# Mutations at the interface of a nanobody and a halobacterial output domain

The target is a halobacterial output domain-containing protein from Halogeometricum. Its site spans helices, strands and connecting loops, and mixes hydrophobic with charged side chains.

Target sequence: MVTSANSSSVTADADEAISLAVVEAVSVAADTPVLELPPLYDAIDPDVLDELFAGRQAAERITFRYAGHLVTVHGDRTIEILDVDEAQTCRST

Starting nanobody sequence: EVQLVESGGGLVKPGGSLRLSCAASGFTFRLYNMAWFRQAPGKEREFVSAIRYRGNTHYVDSVKGRFTISRDNAKNSLYLQMNSLRAEDTAVYYCAATVSRSLDESLFMYWGQGTLVTVSS

In silico complex, binder last:
Amino acid sequence: MVTSANSSSVTADADEAISLAVVEAVSVAADTPVLELPPLYDAIDPDVLDELFAGRQAAERITFRYAGHLVTVHGDRTIEILDVDEAQTCRST
Amino acid sequence: EVQLVESGGGLVKPGGSLRLSCAASGFTFRLYNMAWFRQAPGKEREFVSAIRYRGNTHYVDSVKGRFTISRDNAKNSLYLQMNSLRAEDTAVYYCAATVSRSLDESLFMYWGQGTLVTVSS
């Protein structure tokens, strides 16, 4: 049984900027070198992302699209990466 | 729980003014880009105006000079001052929030229920 094959999860170290951790996690999930990924800034301001999750007690979970993936960042610094083709958001218009 | 609640809609004559408000809760409002979208009956929803978390503002050409977007981070509130209203401004107006740099509609993750603005002689 292949379960969760199209998703991945990694928890960023407390001293690592969340924005860097996101880029690295997407690099692994997409099997694409970091330097070949689109700039994170095109998807989300890295300073905003880092500020939202600077403390251990970020209250919110955010979701955005980056490099063909749906990225969710949790308050505990866990980063979930899901391939957009499988993560259909249920909008068909 | 995230909430965006619009208010201030109503019936107004052409040339009149309305001020829309959007009360936000459940997220760190000051770090989000905020926008107004509108949808007229039978039409696609369209971008109206946005204000970035740092204060930069954007407007669709048809409302420039007539509409003014603003935010008050202390009150977790977004506003749209609409002056010189025209019949074509008749729509349901939606408050929306994103952390995405792009202001494309598909990237807005939080939405209000909308407030109806009717401009009629």

Numbering is sequential along each chain rather than by an antibody scheme. Every verdict on binding, like every structure, comes from prediction rather than measurement. Each design is made from the running best and compared with it, and only favorable changes are carried forward.

## CDR3 and CDR1 against the helices and strand

The first design changes arginine 101 to glycine in CDR3 and is computed to be unfavorable. Arg101 lies against target Tyr41, Asp42 and Ala43, sharing a backbone hydrogen bond with Ala43. With glycine, the nanobody cannot be placed reliably, perhaps because the loop loses contact surface and becomes more flexible.

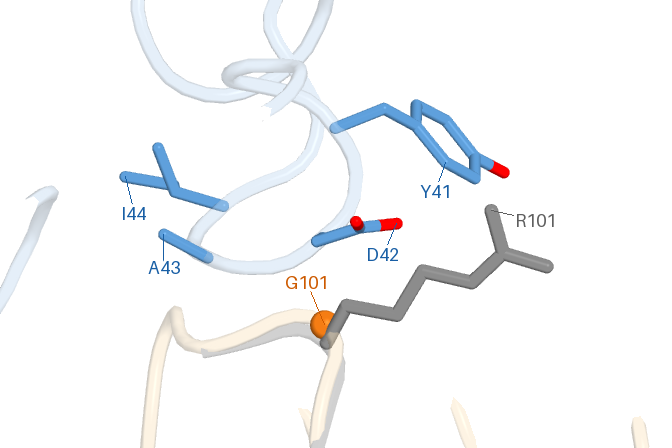
Arginine 101 to glycine, overlaid on the earlier design's pose near target Tyr41 to Ile44, with the old side chain gray, the new orange and target residues blue. Only one of the repeated predictions is pictured each time, with dashes for its possible hydrogen bonds; a bond that most other predictions lack is treated as absent in the text.

Leucine 107 to phenylalanine, also in CDR3, is computed to be neutral. Both side chains rest against target Arg65, so the aromatic ring appears to offer little beyond what leucine supplies.

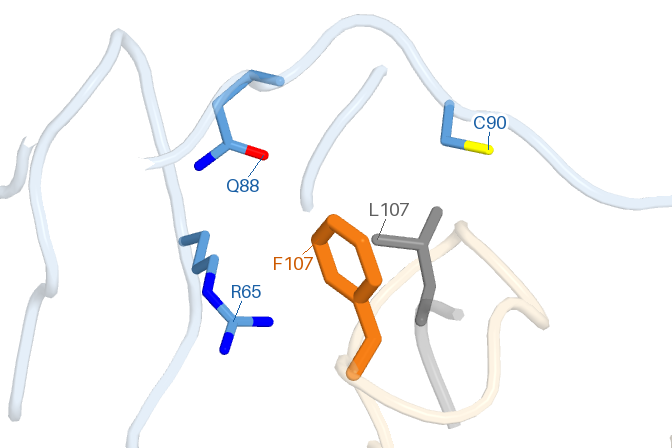
Leucine 107 to phenylalanine, with target Arg65, Gln88 and Cys90.

Together, leucine 31 to glutamate in CDR1 and serine 102 to glycine in CDR3 are computed to be unfavorable. Leu31 contacts target Val48, Glu51 and Leu52, whereas Ser102 has no consistent partner. The mutant yields no dependable model of the complex. A carboxylate plausibly suits this hydrophobic and acidic patch poorly, but neither mutation is tested alone.

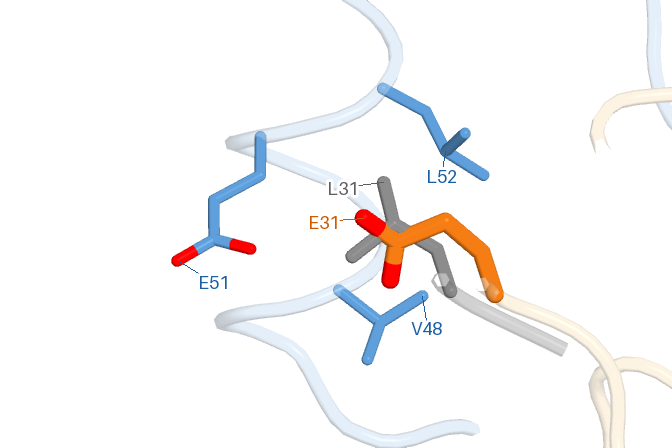
Leucine 31 to glutamate, with target Val48, Glu51 and Leu52.

For leucine 107 to tryptophan, the computed outcome is essentially unchanged. The larger ring keeps the contact with target Arg65 and also reaches Phe64, but the added surface brings no evident benefit.

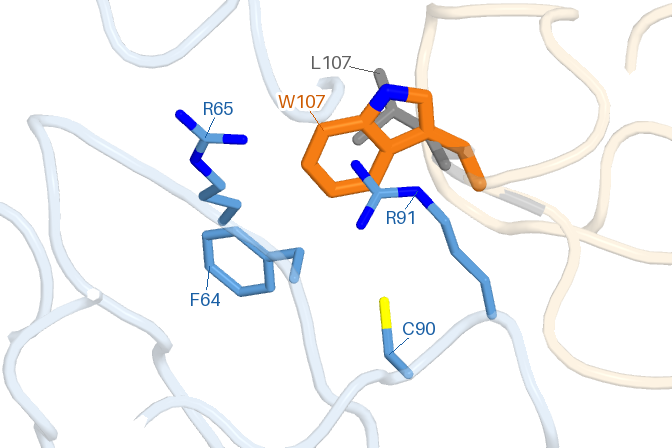
Leucine 107 to tryptophan, with target Phe64, Arg65, Cys90 and Arg91.

## The surface around target Val48

Valine 99 to isoleucine in CDR3 is computed to be neutral. Valine touches target Ile44 and Ile62, and isoleucine, one carbon larger, extends to Val48 and Leu52 as well. Touching more of this hydrophobic patch does not in itself improve predicted binding.

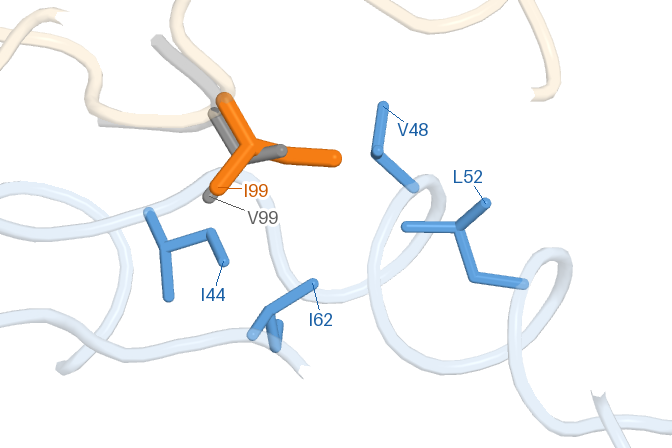
Valine 99 to isoleucine, with target Ile44, Val48, Leu52 and Ile62.

In CDR2, tyrosine 53 to isoleucine is computed to make little difference. Tyrosine hydrogen-bonds to target Asp45 and leans on Val48, while isoleucine only grazes Val48. The hydrogen bond therefore seems dispensable here, and the starting nanobody remains the running best.

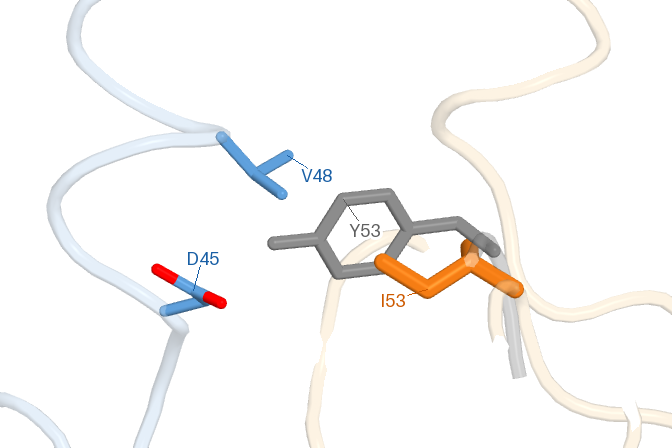
Tyrosine 53 to isoleucine, with target Asp45 and Val48.

## Target Arg65 and the helical contacts

Changing leucine 107 to glutamate is computed to be favorable, and this design becomes the running best. Glutamate lies along target Arg65 as leucine does, but adds a salt bridge, while binder Arg101 gains contact with target Ile44. Since larger hydrophobic residues change little, charge pairing is the likely benefit.

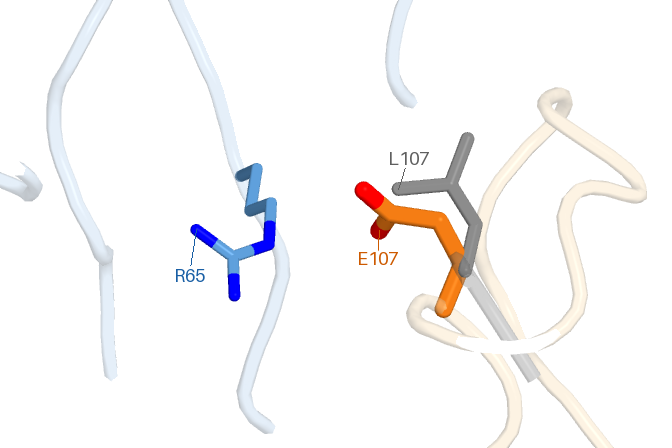
Leucine 107 to glutamate, with target Arg65.

A design combining serine 100 to threonine with arginine 101 to tyrosine in CDR3 is computed to be unfavorable. Ser100 hydrogen-bonds to the backbone of target Ala43, whereas threonine only brushes Ala43 and Phe64. Tyr101 covers target Tyr41, Ala43, Ile44 and Asp45, but lacks arginine's hydrogen bonds to the Tyr41 and Ala43 backbones.

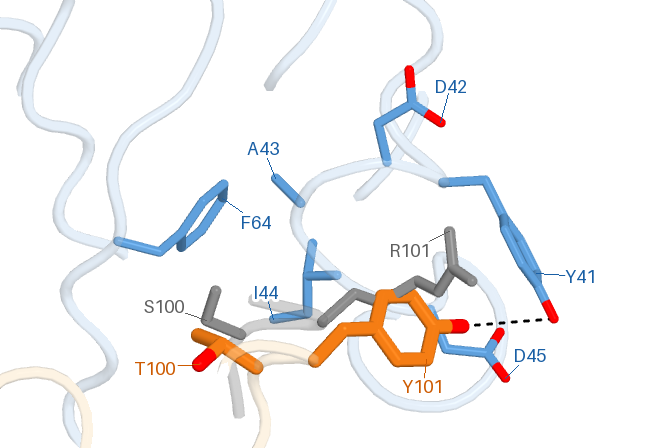
Serine 100 to threonine and arginine 101 to tyrosine, with target Tyr41 to Asp45 and Phe64.

On its own, arginine 101 to tyrosine is computed to be neutral. Tyrosine gives up arginine's side-chain contacts with target Tyr41, Ala43 and Ile44, yet retains the backbone bond to Ala43. This implicates Thr100 in the preceding loss, at least alongside Tyr101, possibly because its branched side chain disturbs that backbone pairing.

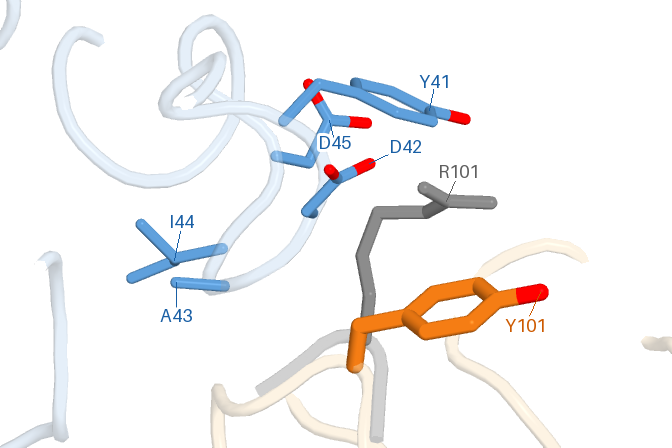
Arginine 101 to tyrosine, with target Tyr41 to Asp45.

Leucine 31 to isoleucine is computed to be unfavorable. In the running best, Leu31 meets target Glu51 and Leu52, whereas isoleucine meets Val48 and Leu52. Binder Arg101 also loses target Ile44, and binder Met109 loses target Ile62. Branching nearer the backbone may shift how the nanobody sits against the helix.

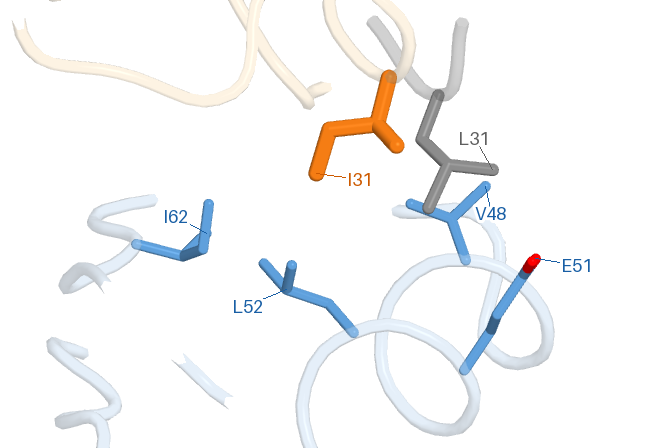
Leucine 31 to isoleucine, with target Val48, Glu51, Leu52 and Ile62.

Pairing serine 106 to tyrosine with glutamate 107 to leucine in CDR3 is computed to be favorable, and both mutations enter the running best. Ser106 has no regular partner, but tyrosine reaches target Leu70. The restored Leu107 trades the salt bridge with target Arg65 for hydrophobic contact with Phe64. Elsewhere, binder Tyr32 settles against target Glu60, and binder Arg101 gains a hydrogen bond to target Tyr41. Tyr106 is now the only difference from the start, which points to it as the source of the gain.

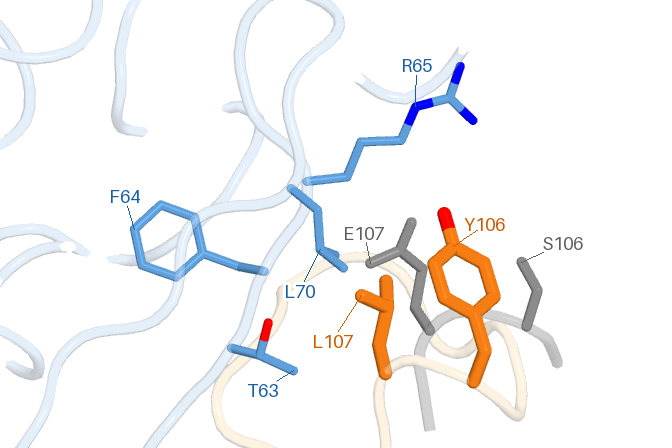
Serine 106 to tyrosine and glutamate 107 to leucine, with target Thr63, Phe64, Arg65 and Leu70.

## The patch around target Leu52 and Ile62

With Tyr106 in the binder, valine 99 to isoleucine is computed to be unfavorable. Isoleucine again adds target Val48 and Leu52 to valine's Ile44 and Ile62, but binder Arg101 loses a hydrogen bond to target Tyr41. The extra bulk, tolerated earlier, may displace CDR3 in its present arrangement.

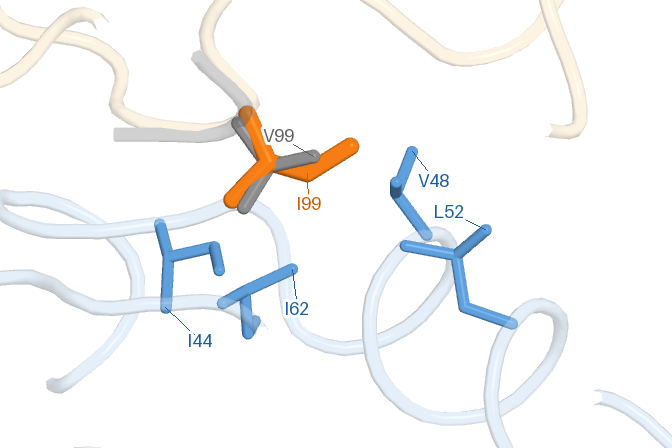
Valine 99 to isoleucine, with target Ile44, Val48, Leu52 and Ile62.

The CDR1 mutation tyrosine 32 to isoleucine is computed to be unfavorable. Contact moves from target Glu60 to Leu52, and binder Tyr53 no longer rests against target Asp45. The shorter side chain may be unable to replace the ring against the Glu60 loop.

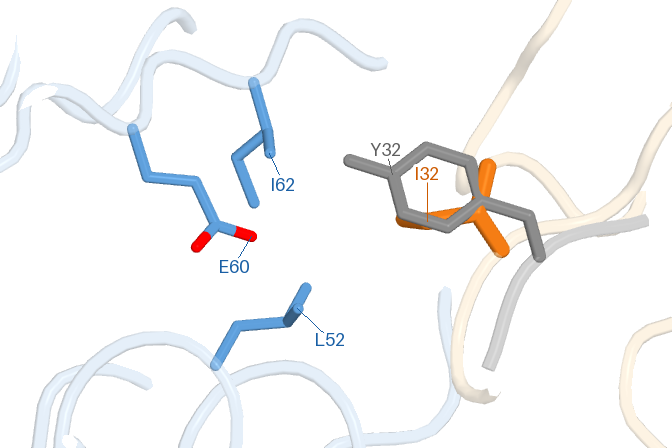
Tyrosine 32 to isoleucine, with target Leu52, Glu60 and Ile62.

Tyrosine 32 to tryptophan also has an unfavorable computed outcome. Tryptophan keeps the contact with target Glu60, hydrogen-bonds to it and reaches Ile62, so the local contacts do not explain the result. Binder Arg101 does lose a hydrogen bond to target Tyr41, suggesting that accommodating the larger ring has a cost elsewhere.

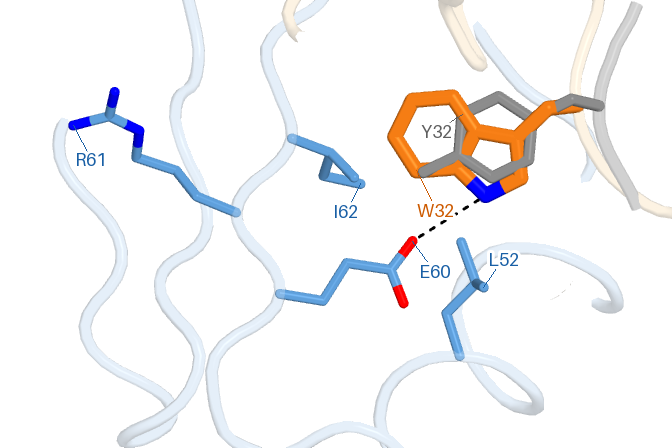
Tyrosine 32 to tryptophan, with target Leu52, Glu60, Arg61 and Ile62.

## CDR3 around target Phe64 and Arg65

Aspartate 104 to glutamate is computed to be favorable and joins the running best. Aspartate makes no persistent contact, whereas glutamate forms a salt bridge with target Arg65, and binder Tyr106 gains a hydrogen bond to the same arginine. The charge is unchanged, so the extra methylene probably supplies the necessary reach.

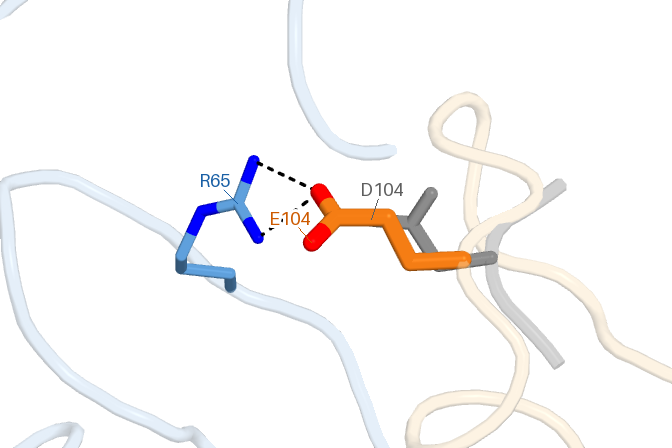
Aspartate 104 to glutamate, with target Arg65.

In this background, leucine 107 to glutamate is computed to be unfavorable. Leucine sits against target Phe64, while glutamate only skims Thr63, Phe64 and Arg65, without a salt bridge. Binder Tyr106 gains contact with Arg65, but binder Phe27, Tyr32 and Ser100 lose target Glu60, Leu52 and Phe64, respectively. With binder Glu104 already paired to Arg65, a second carboxylate probably sacrifices hydrophobic contact for little return.

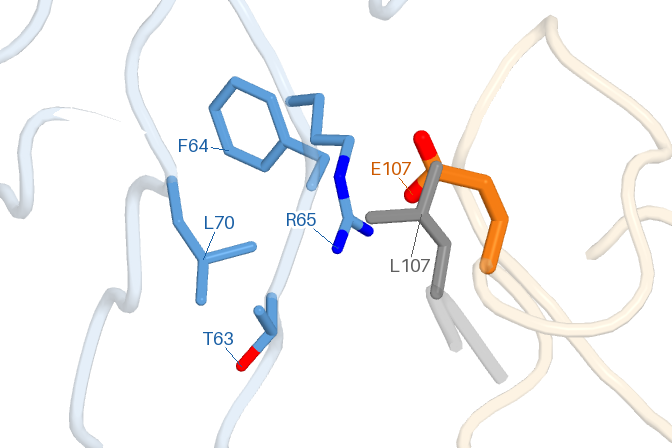
Leucine 107 to glutamate, with target Thr63, Phe64, Arg65 and Leu70.

Combining arginine 101 to isoleucine with leucine 107 to glutamate is computed to be unfavorable. Ile101 keeps contact with target Asp42, Ala43 and Ile44, including the backbone bond, but loses Tyr41. Position 107 shifts from target Phe64 to Arg65. Binder Phe27, Tyr32 and Ser100 lose the same contacts as before, although binder Thr28 and Tyr106 gain contact with target Leu52 and Arg65, respectively. Because Glu107 alone is unfavorable here, the effect of Ile101 is unresolved.

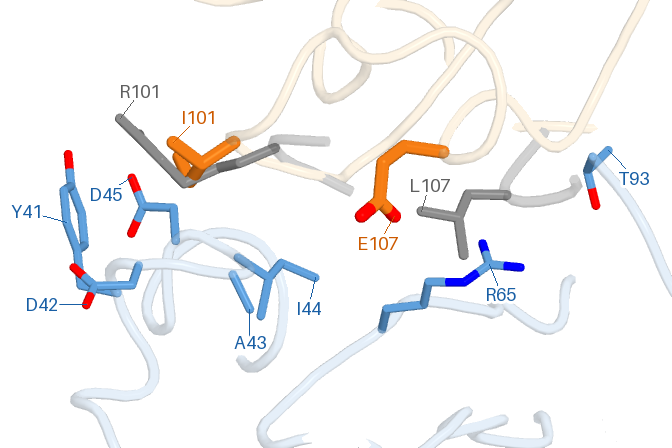
Arginine 101 to isoleucine and leucine 107 to glutamate, with target Tyr41 to Asp45 and Arg65.

## The whole interface

The overall best design carries aspartate 104 to glutamate and serine 106 to tyrosine, with leucine restored at 107. Its predicted binding is far better than that of the start, and its interface is modelled with moderate confidence.

Final nanobody sequence: EVQLVESGGGLVKPGGSLRLSCAASGFTFRLYNMAWFRQAPGKEREFVSAIRYRGNTHYVDSVKGRFTISRDNAKNSLYLQMNSLRAEDTAVYYCAATVSRSLEEYLFMYWGQGTLVTVSS

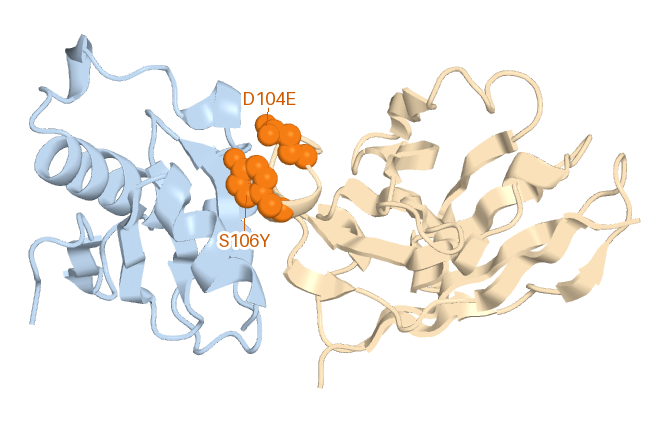
The final complex, with the target pale blue, the binder pale orange and side chains that differ from the start as orange spheres.

Along the target's strands, the predictions favor a single acidic partner for Arg65, long enough to reach it. The best arrangement tried has binder Glu104 in that role, with tyrosine at 106 and leucine at 107 against target Phe64. Across the hydrophobic patch and the Glu60 loop, they favor binder Leu31, Tyr32 and Val99, where even similar replacements can be costly. Binder position 101 appears to need a substantial side chain that preserves backbone pairing with target Ala43: arginine serves, and tyrosine is tolerated beside Ser100.

The predictions argue against glycine at binder position 101, threonine at 100 alongside Tyr101, isoleucine at 31 or 32, and a second glutamate at 107 once target Arg65 is engaged. They give no reason to add bulk at 32 or 99, even where it creates more contacts.